The site on anti-sigma F factor from Bacillota poses a problem of mixed chemistry. A greasy patch of methionine, alanine and phenylalanine lies beside a helix lined with acidic and polar side chains, and a binder has to cover one without leaving the other's charges stranded. Here a 94-residue minibinder approaches it with two helices. All structures and binding changes below are computed predictions, not observations.

Target: MKNTNEMEIIFDSRSSNEGFARVAVASFMTQLNPTVEEVADVKTAVSEAVTNAIIHGYENEIHKISIVCRIEEKQICITVEDKGRGIENVEEAMQPMYTTKSEAERSGMGFAFMEAFMDSVEVASEVGKGTRVKMKKTIGKGRESWITQSL

Starting binder: NSEAEKALFKQMYRQAIQAGKQFVHAARRGAKTVTFEFTVPDAGGNAITRTMRLEIEYGDSDDEDAIERSLFARAYDAAEEAMEEMIEEYEAQQ

The two are predicted to dock like this:
Amino acid sequence: MKNTNEMEIIFDSRSSNEGFARVAVASFMTQLNPTVEEVADVKTAVSEAVTNAIIHGYENEIHKISIVCRIEEKQICITVEDKGRGIENVEEAMQPMYTTKSEAERSGMGFAFMEAFMDSVEVASEVGKGTRVKMKKTIGKGRESWITQSL
Amino acid sequence: NSEAEKALFKQMYRQAIQAGKQFVHAARRGAKTVTFEFTVPDAGGNAITRTMRLEIEYGDSDDEDAIERSLFARAYDAAEEAMEEMIEEYEAQQ
Repeated sequence: MKNTNEMEIIFDSRSSNEGFARVAVASFMTQLNPTVEEVADVKTAVSEAVTNAIIHGYENEIHKISIVCRIEEKQICITVEDKGRGIENVEEAMQPMYTTKSEAERSGMGFAFMEAFMDSVEVASEVGKGTRVKMKKTIGKGRESWITQSL
Repeated sequence: NSEAEKALFKQMYRQAIQAGKQFVHAARRGAKTVTFEFTVPDAGGNAITRTMRLEIEYGDSDDEDAIERSLFARAYDAAEEAMEEMIEEYEAQQ
């Protein structure tokens, strides 16, 4: 029997909602019995994706952000969507080695940060239409059972 | 050539991401230092491997997300600089 489940949350693009969003996702993923580190990694990636939608997608305006979490077997897929200004060149934004470095923060670093903690990060965007970030992680890769003796 | 150069940048990028991830994970566990290992090709196509040790400095901020972003960026940047230096040193010797 396949283990599937799905939830969606929709909230205003206020910085005060970032904590709610990552806690909601963390609570949802507990059904996969994740490690503390796996939960922390997902919370970090979700926080970054939501921050991008708030700051870069909508800037000073308040609009809706949606997060869809889908579980299938041991994999969680998290899709963060805004209908903000979008990204002109997604491929360039996903390749931070192109960006000129400085002591200041770089915009391309956000996706690198998500990629560090998730198994995959896919971005779809259109200028004036918004951005969708889909992140996937397989839970339990480092916690195989030690039950090996006969019963 | 240009394809080999792109492959090198991707390799460096993935190692830098891994360094940033490792630094954040170590900080979550309360570690004081992390040792990283980087690999780049030399002019002859052989693999050059070197290590780098970086100390974790815990800041004063109450914002855990900002702290982790800063730690990630610091280790990422340090890794990138180290690998660039390795490449330059080998090119200068040949």

Edits are always to the binder, and each trial is compared with the parent sequence, the best design so far.

## Trial 1

R69L and Y76N alter the second helix, where R69 pairs with target E48, hydrogen-bonds to T51 and leans on F113, and Y76 rests on target M109. Computed binding drops sharply. The variant has no reliable placement, so neither edit can be singled out.

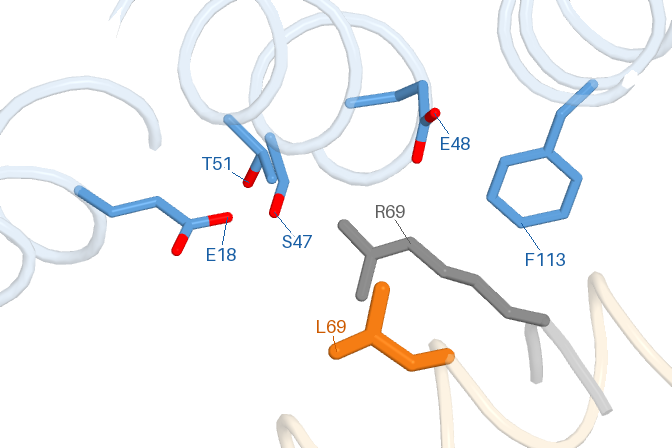
R69L overlaid on the parent pose near target E48, T51 and F113, with the old side chain gray, the new orange and the target blue. Dashes in these pictures mark polar contacts in a single prediction; the description keeps to bonds found in a majority of the models.

## Trial 2

M12I, E68Y and A73Y replace a methionine grazing target M97, a glutamate hydrogen-bonded to target T44, and an alanine with no lasting partner. Computed binding holds level. I12 is free of the target, while Y68 brushes target F113 and Y73 lies against it. Binder F72 and Y76 lose target M109, and binder R69 loses T51, perhaps offsetting the new packing. The parent stays.

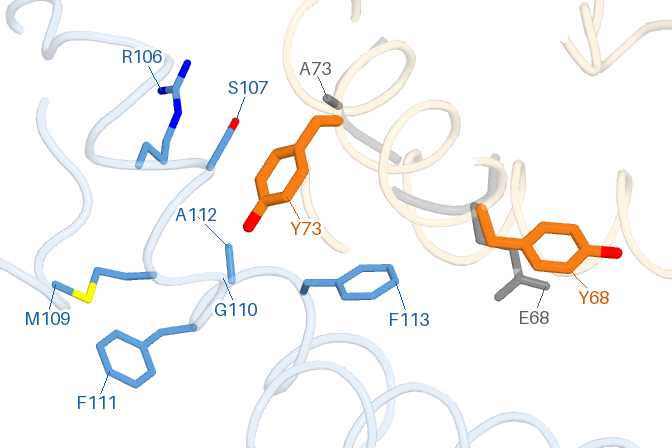
A73Y and E68Y near target M109 and F113.

## Trial 3

F9R, H25K and E68D change residues that respectively skim target M97, hydrogen-bond to target E37 and D41, and hydrogen-bond to target T44. The modelled interaction gets weaker. R9 meets target Y98 and K25 forms salt bridges to the acids, but the shorter D68 only grazes T44 and F113, and binder K21 leaves target F117. The added charge pairing apparently cannot cover the losses.

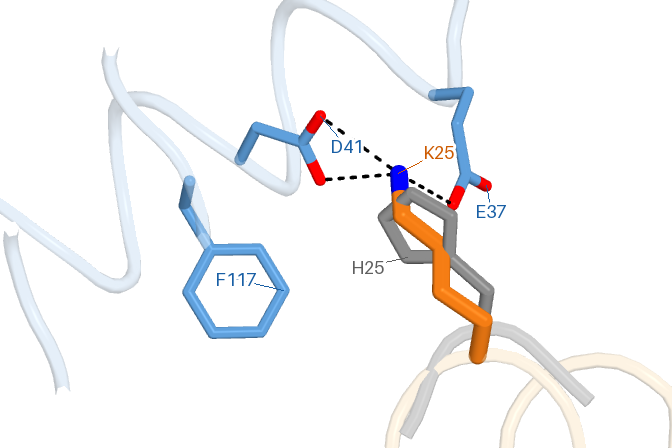
H25K beside target E37, D41 and F117.

## Trial 4

Next come I17W, E68Y and D77E. I17 sits against target A112, E115 and A116, E68 bonds to target T44, and D77 pairs with target K101 and R106. The predicted loss is large, with no dependable pose. Since E68Y was tolerated earlier and D77E keeps its charge, I suspect tryptophan is too bulky here.

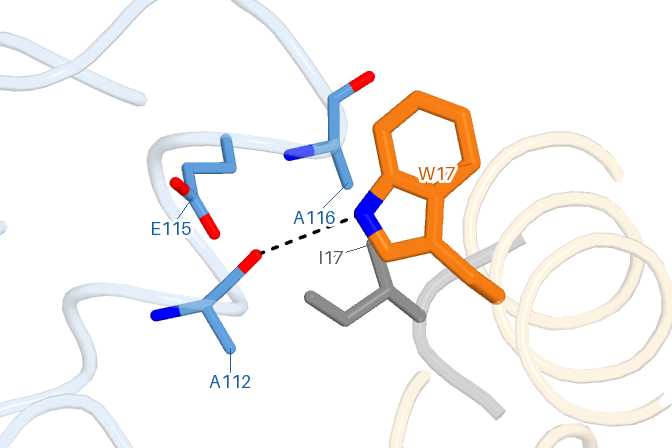
I17W with target A112, E115 and A116.

## Trial 5

F72W enlarges the ring lying across target M109, A112, F113 and A116, while Y76L removes the ring on M109. Computed binding goes far down, and no convincing complex forms. Both replacements are hydrophobic, which suggests that shape matters on this patch as well as greasiness.

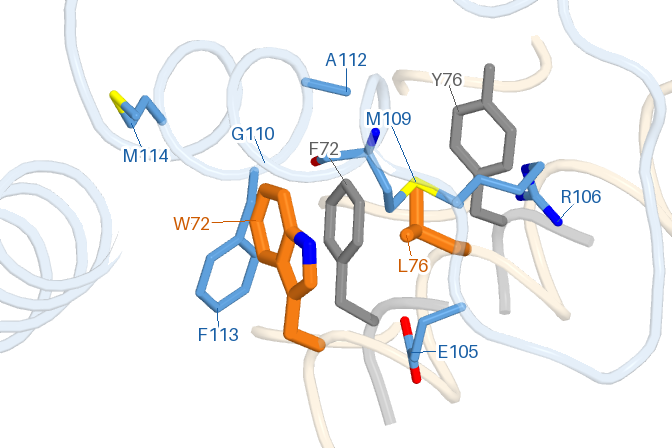
F72W and Y76L overlaid on the parent pose near target M109, A112 and F113.

## Trial 6

I17W, at target A112, E115 and A116, is combined with H25N and E80D. H25 bonds to target E37 and D41; E80 contacts target M97 and pairs with K101. The modelled interaction becomes much weaker, leaving the pose uncertain. Crowding by tryptophan is again plausible, though the shortened polar side chains may contribute.

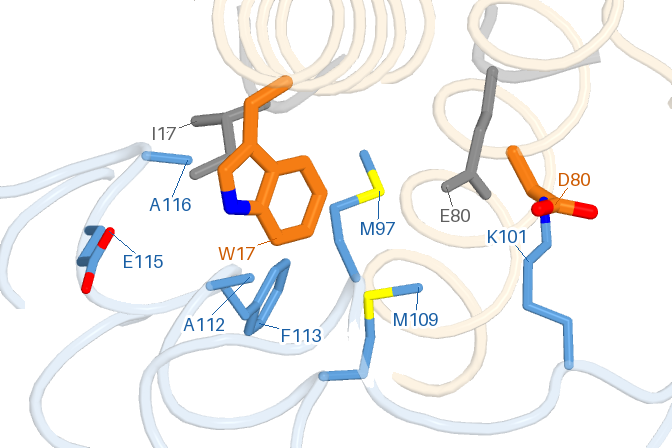
I17W and E80D overlaid on the parent pose near target M97, K101, A112 and A116.

## Trial 7

I17Q and F72S put polar groups where hydrophobic ones cover target A112 and A116, and D77N neutralizes the partner of target K101 and R106. A large predicted loss follows, without a trustworthy pose. Stripping hydrophobic cover from both helices is the likeliest cause.

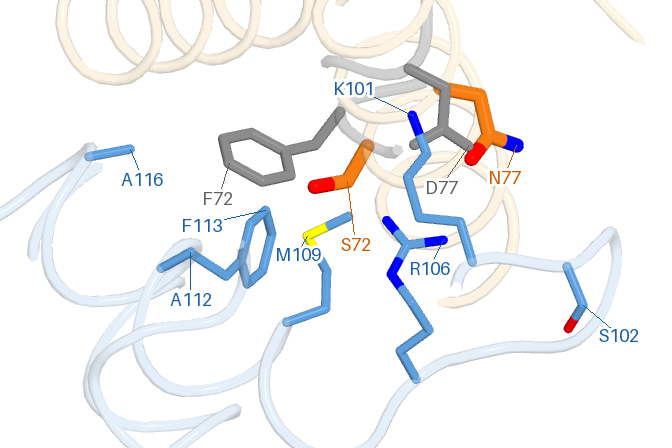
F72S and D77N overlaid on the parent pose near target K101, R106, A112 and F113.

## Trial 8

R69M and D77I remove the charges that pair with target E48 and with target K101 and R106, respectively. Computed binding is essentially unchanged. M69 packs against E48 and F113, while I77 makes no lasting contact. These salt bridges look dispensable, though the parent is retained.

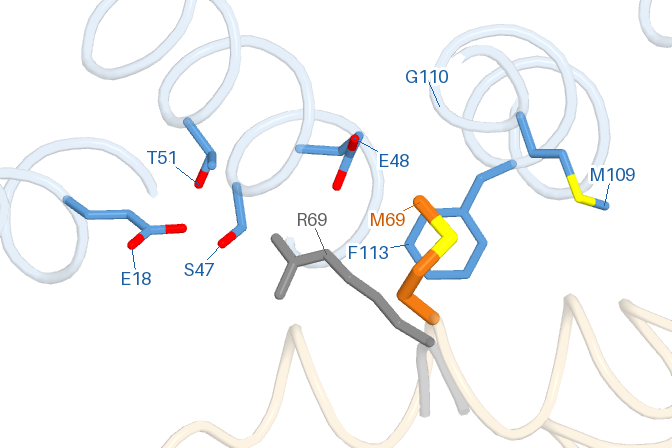
R69M near target E48, T51 and F113.

## Trial 9

D77A and E80Q remove the acids facing target K101; D77 also reaches target R106, and E80 target M97. There is no appreciable predicted gain or loss. A77 is out of contact and Q80 just skims M97. Exposed salt bridges often contribute little because water competes for them, which may apply here. Neither edit is kept.

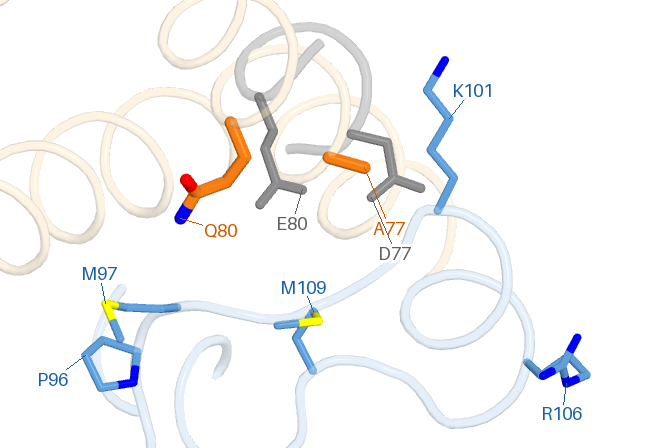
E80Q and D77A near target M97, K101 and R106.

## Trial 10

This trial makes R28S, D65N and F72S. R28 lies on target A40, pairs with D41 and bonds to T44. D65 engages target R22 and S47 close to the like-charged E18, and F72 covers the patch around target F113. Computed binding falls steeply. The binder adopts a different pose, with both serines disengaged and N65 grazing target S15 and S16. Probably each helix has lost an anchor.

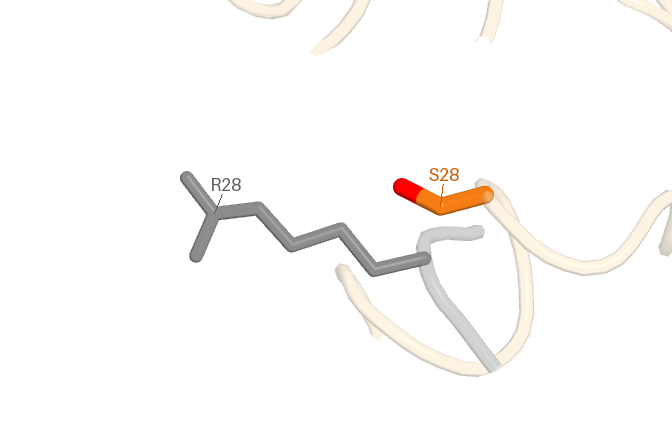
R28S with the old binder overlaid on the new pose, where no target residue is near enough to draw.

## Trial 11

I17A trims the side chain on target A112, E115 and A116, and E68R reverses the charge at target T44. The modelled interaction gets far weaker. A17 scarcely reaches the alanines. R68 takes over target A40, D41 and T44, which binder R28 loses, so the arginines appear to compete. New contacts from binder Y13, F72 and Y76 evidently do not make up for this and the thinner packing.

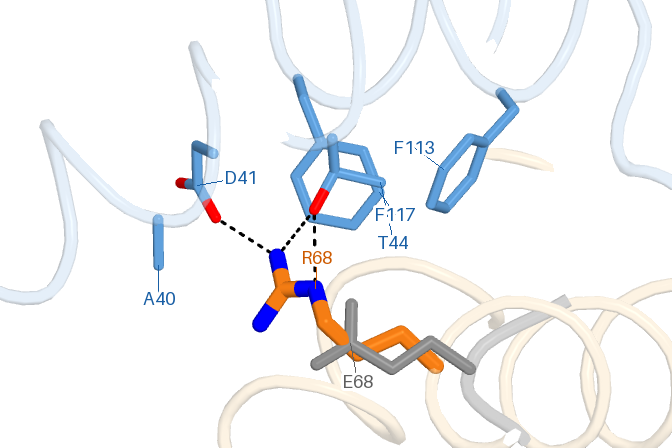
E68R beside target A40, D41 and T44.

## Trial 12

H25Y and R28A both face the acidic helix, where H25 bonds to target E37 and D41 and R28 engages target A40, D41 and T44. The outcome is a large predicted loss. The pose shifts, with Y25 holding D41, binder K21 bonding to the backbone of target A116, and A28 out of reach. Losing the arginine's length and charge is a plausible cause.

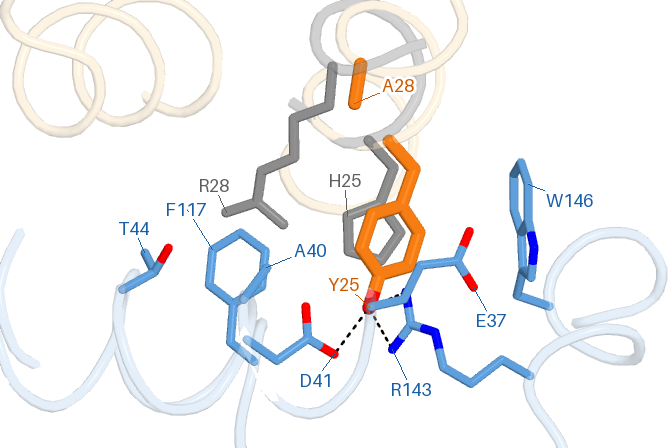
H25Y and R28A near target E37, A40, D41 and T44.

## Trial 13

F9I changes a light contact with target M97, while R28L and R29F replace the partners of target D41 and E37, respectively. Computed binding goes down heavily, and the binder finds no settled position. Hydrophobic side chains would leave those carboxylates poorly compensated, a likely cost.

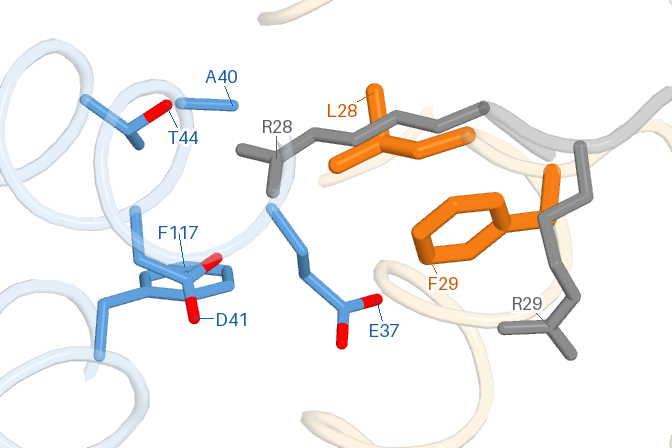
R28L and R29F overlaid on the parent pose near target E37, D41 and T44.

## Trial 14

V24I enlarges the residue on target F117, and H25K replaces the histidine bonded to target E37 and D41. E37P changes the binder's own E37, a strand residue away from the interface. The modelled interaction weakens. I24 keeps F117 and K25 pairs with the acids, but the pose slides: binder Y13 loses target E115, and binder I17 trades target A116 for F113. H25K is shared with trial 3, though proline could also distort the strand.

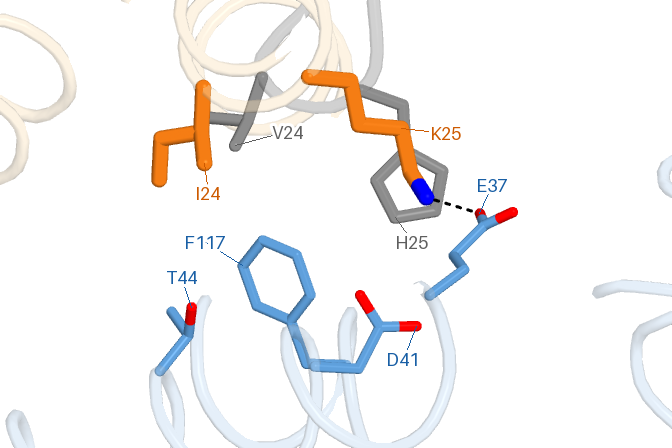
H25K and V24I near target E37, D41 and F117.

## Trial 15

Y13R replaces a tyrosine that lies on target P96, M97 and A112 and hydrogen-bonds to E115; A66K changes a residue with no lasting contact. Computed binding goes up. R13 keeps P96 and forms a salt bridge with E115, K66 stays clear of the target, and binder R69 loses target T51. Arginine probably suits this border, offering an aliphatic stem to the proline and a charge to the glutamate, although an indirect effect of K66 is possible. Both edits enter the parent sequence.

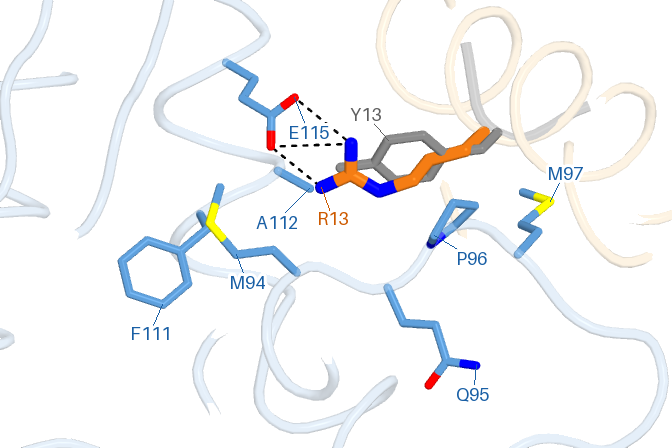
Y13R near target P96, M97, A112 and E115.

## Trial 16

The edits are F9L, R28I and Y76F. In this parent F9 contacts target P96, M97 and Y98, R28 holds target A40, D41 and T44, and Y76 lies on target M97 and M109. The predicted loss is large. In a shifted pose, L9 retains only Y98, I28 grazes target V36 and A40, and F76 disengages. Isoleucine cannot supply the arginine's polar bonds, a likely cost, though Y76F may share responsibility.

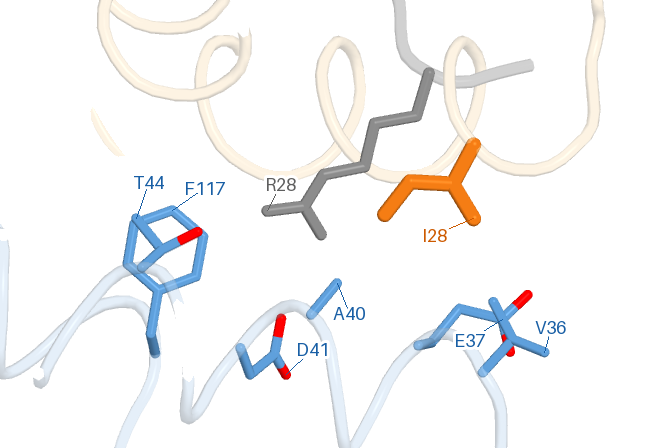
R28I near target V36, A40, D41 and T44.

## Trial 17

D65A, R69F and A73E reshape the second helix. D65 now has no persistent partner, R69 pairs with target E48 and leans on F113, and A73 skims target M109. The modelled interaction gets stronger. F69 packs against E48, M109 and F113, E73 settles on M109, and A65 brushes target S47. The ring may cover this patch better than arginine or methionine, but its share is not isolated. All three edits are carried forward.

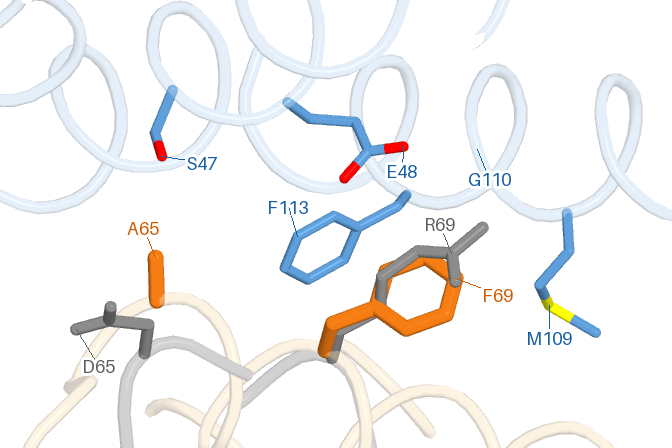
R69F and D65A near target S47, E48, M109 and F113.

## Trial 18

F9L alters the contact with target P96 and M97, and H25Y that with target E37 and D41. Computed binding stays about the same. L9 meets P96 and Y98, while Y25 keeps the hydrogen bonds and reaches target F117, which binder K21 gives up. This tolerance points toward the R28 edits as the likelier culprits in trials 12 and 16. The parent stands.

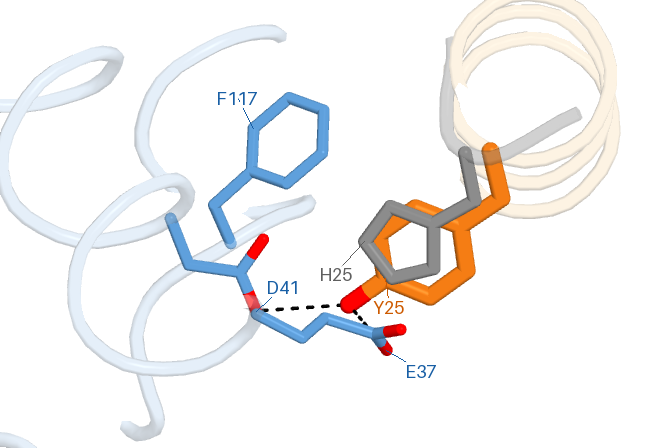
H25Y beside target E37, D41 and F117.

## What the target wants

The best design carries Y13R, D65A, A66K, R69F and A73E. Its predicted binding is far stronger than at the start, with a confidently modelled interface.

Final binder: NSEAEKALFKQMRRQAIQAGKQFVHAARRGAKTVTFEFTVPDAGGNAITRTMRLEIEYGDSDDEAKIEFSLFERAYDAAEEAMEEMIEEYEAQQ

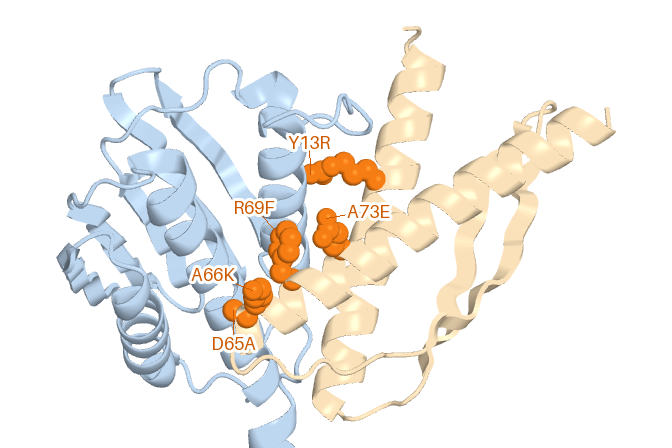
The final complex, with the target pale blue, the binder pale orange and changed side chains as orange spheres.

Because edits came in groups, the position-by-position preferences are inferences. The predictions favor fitted hydrophobic cover over target M109, A112, F113, A116 and F117, supplied by binder I17, V24, F69, F72 and Y76. Every variant altering 17, 72 or 76 suffers a large predicted loss, so avoid resizing those side chains or making them more polar.

Along the acidic helix, they favor binder R28 against target D41 and T44, with histidine or tyrosine at binder 25 and glutamate retained at 68. Avoid small or hydrophobic residues at 28, and be wary of lysine at 25 or a competing arginine at 68. At the rim, they favor binder R13 spanning target P96 and E115, while salt bridges to target E48, K101 and R106 appear optional.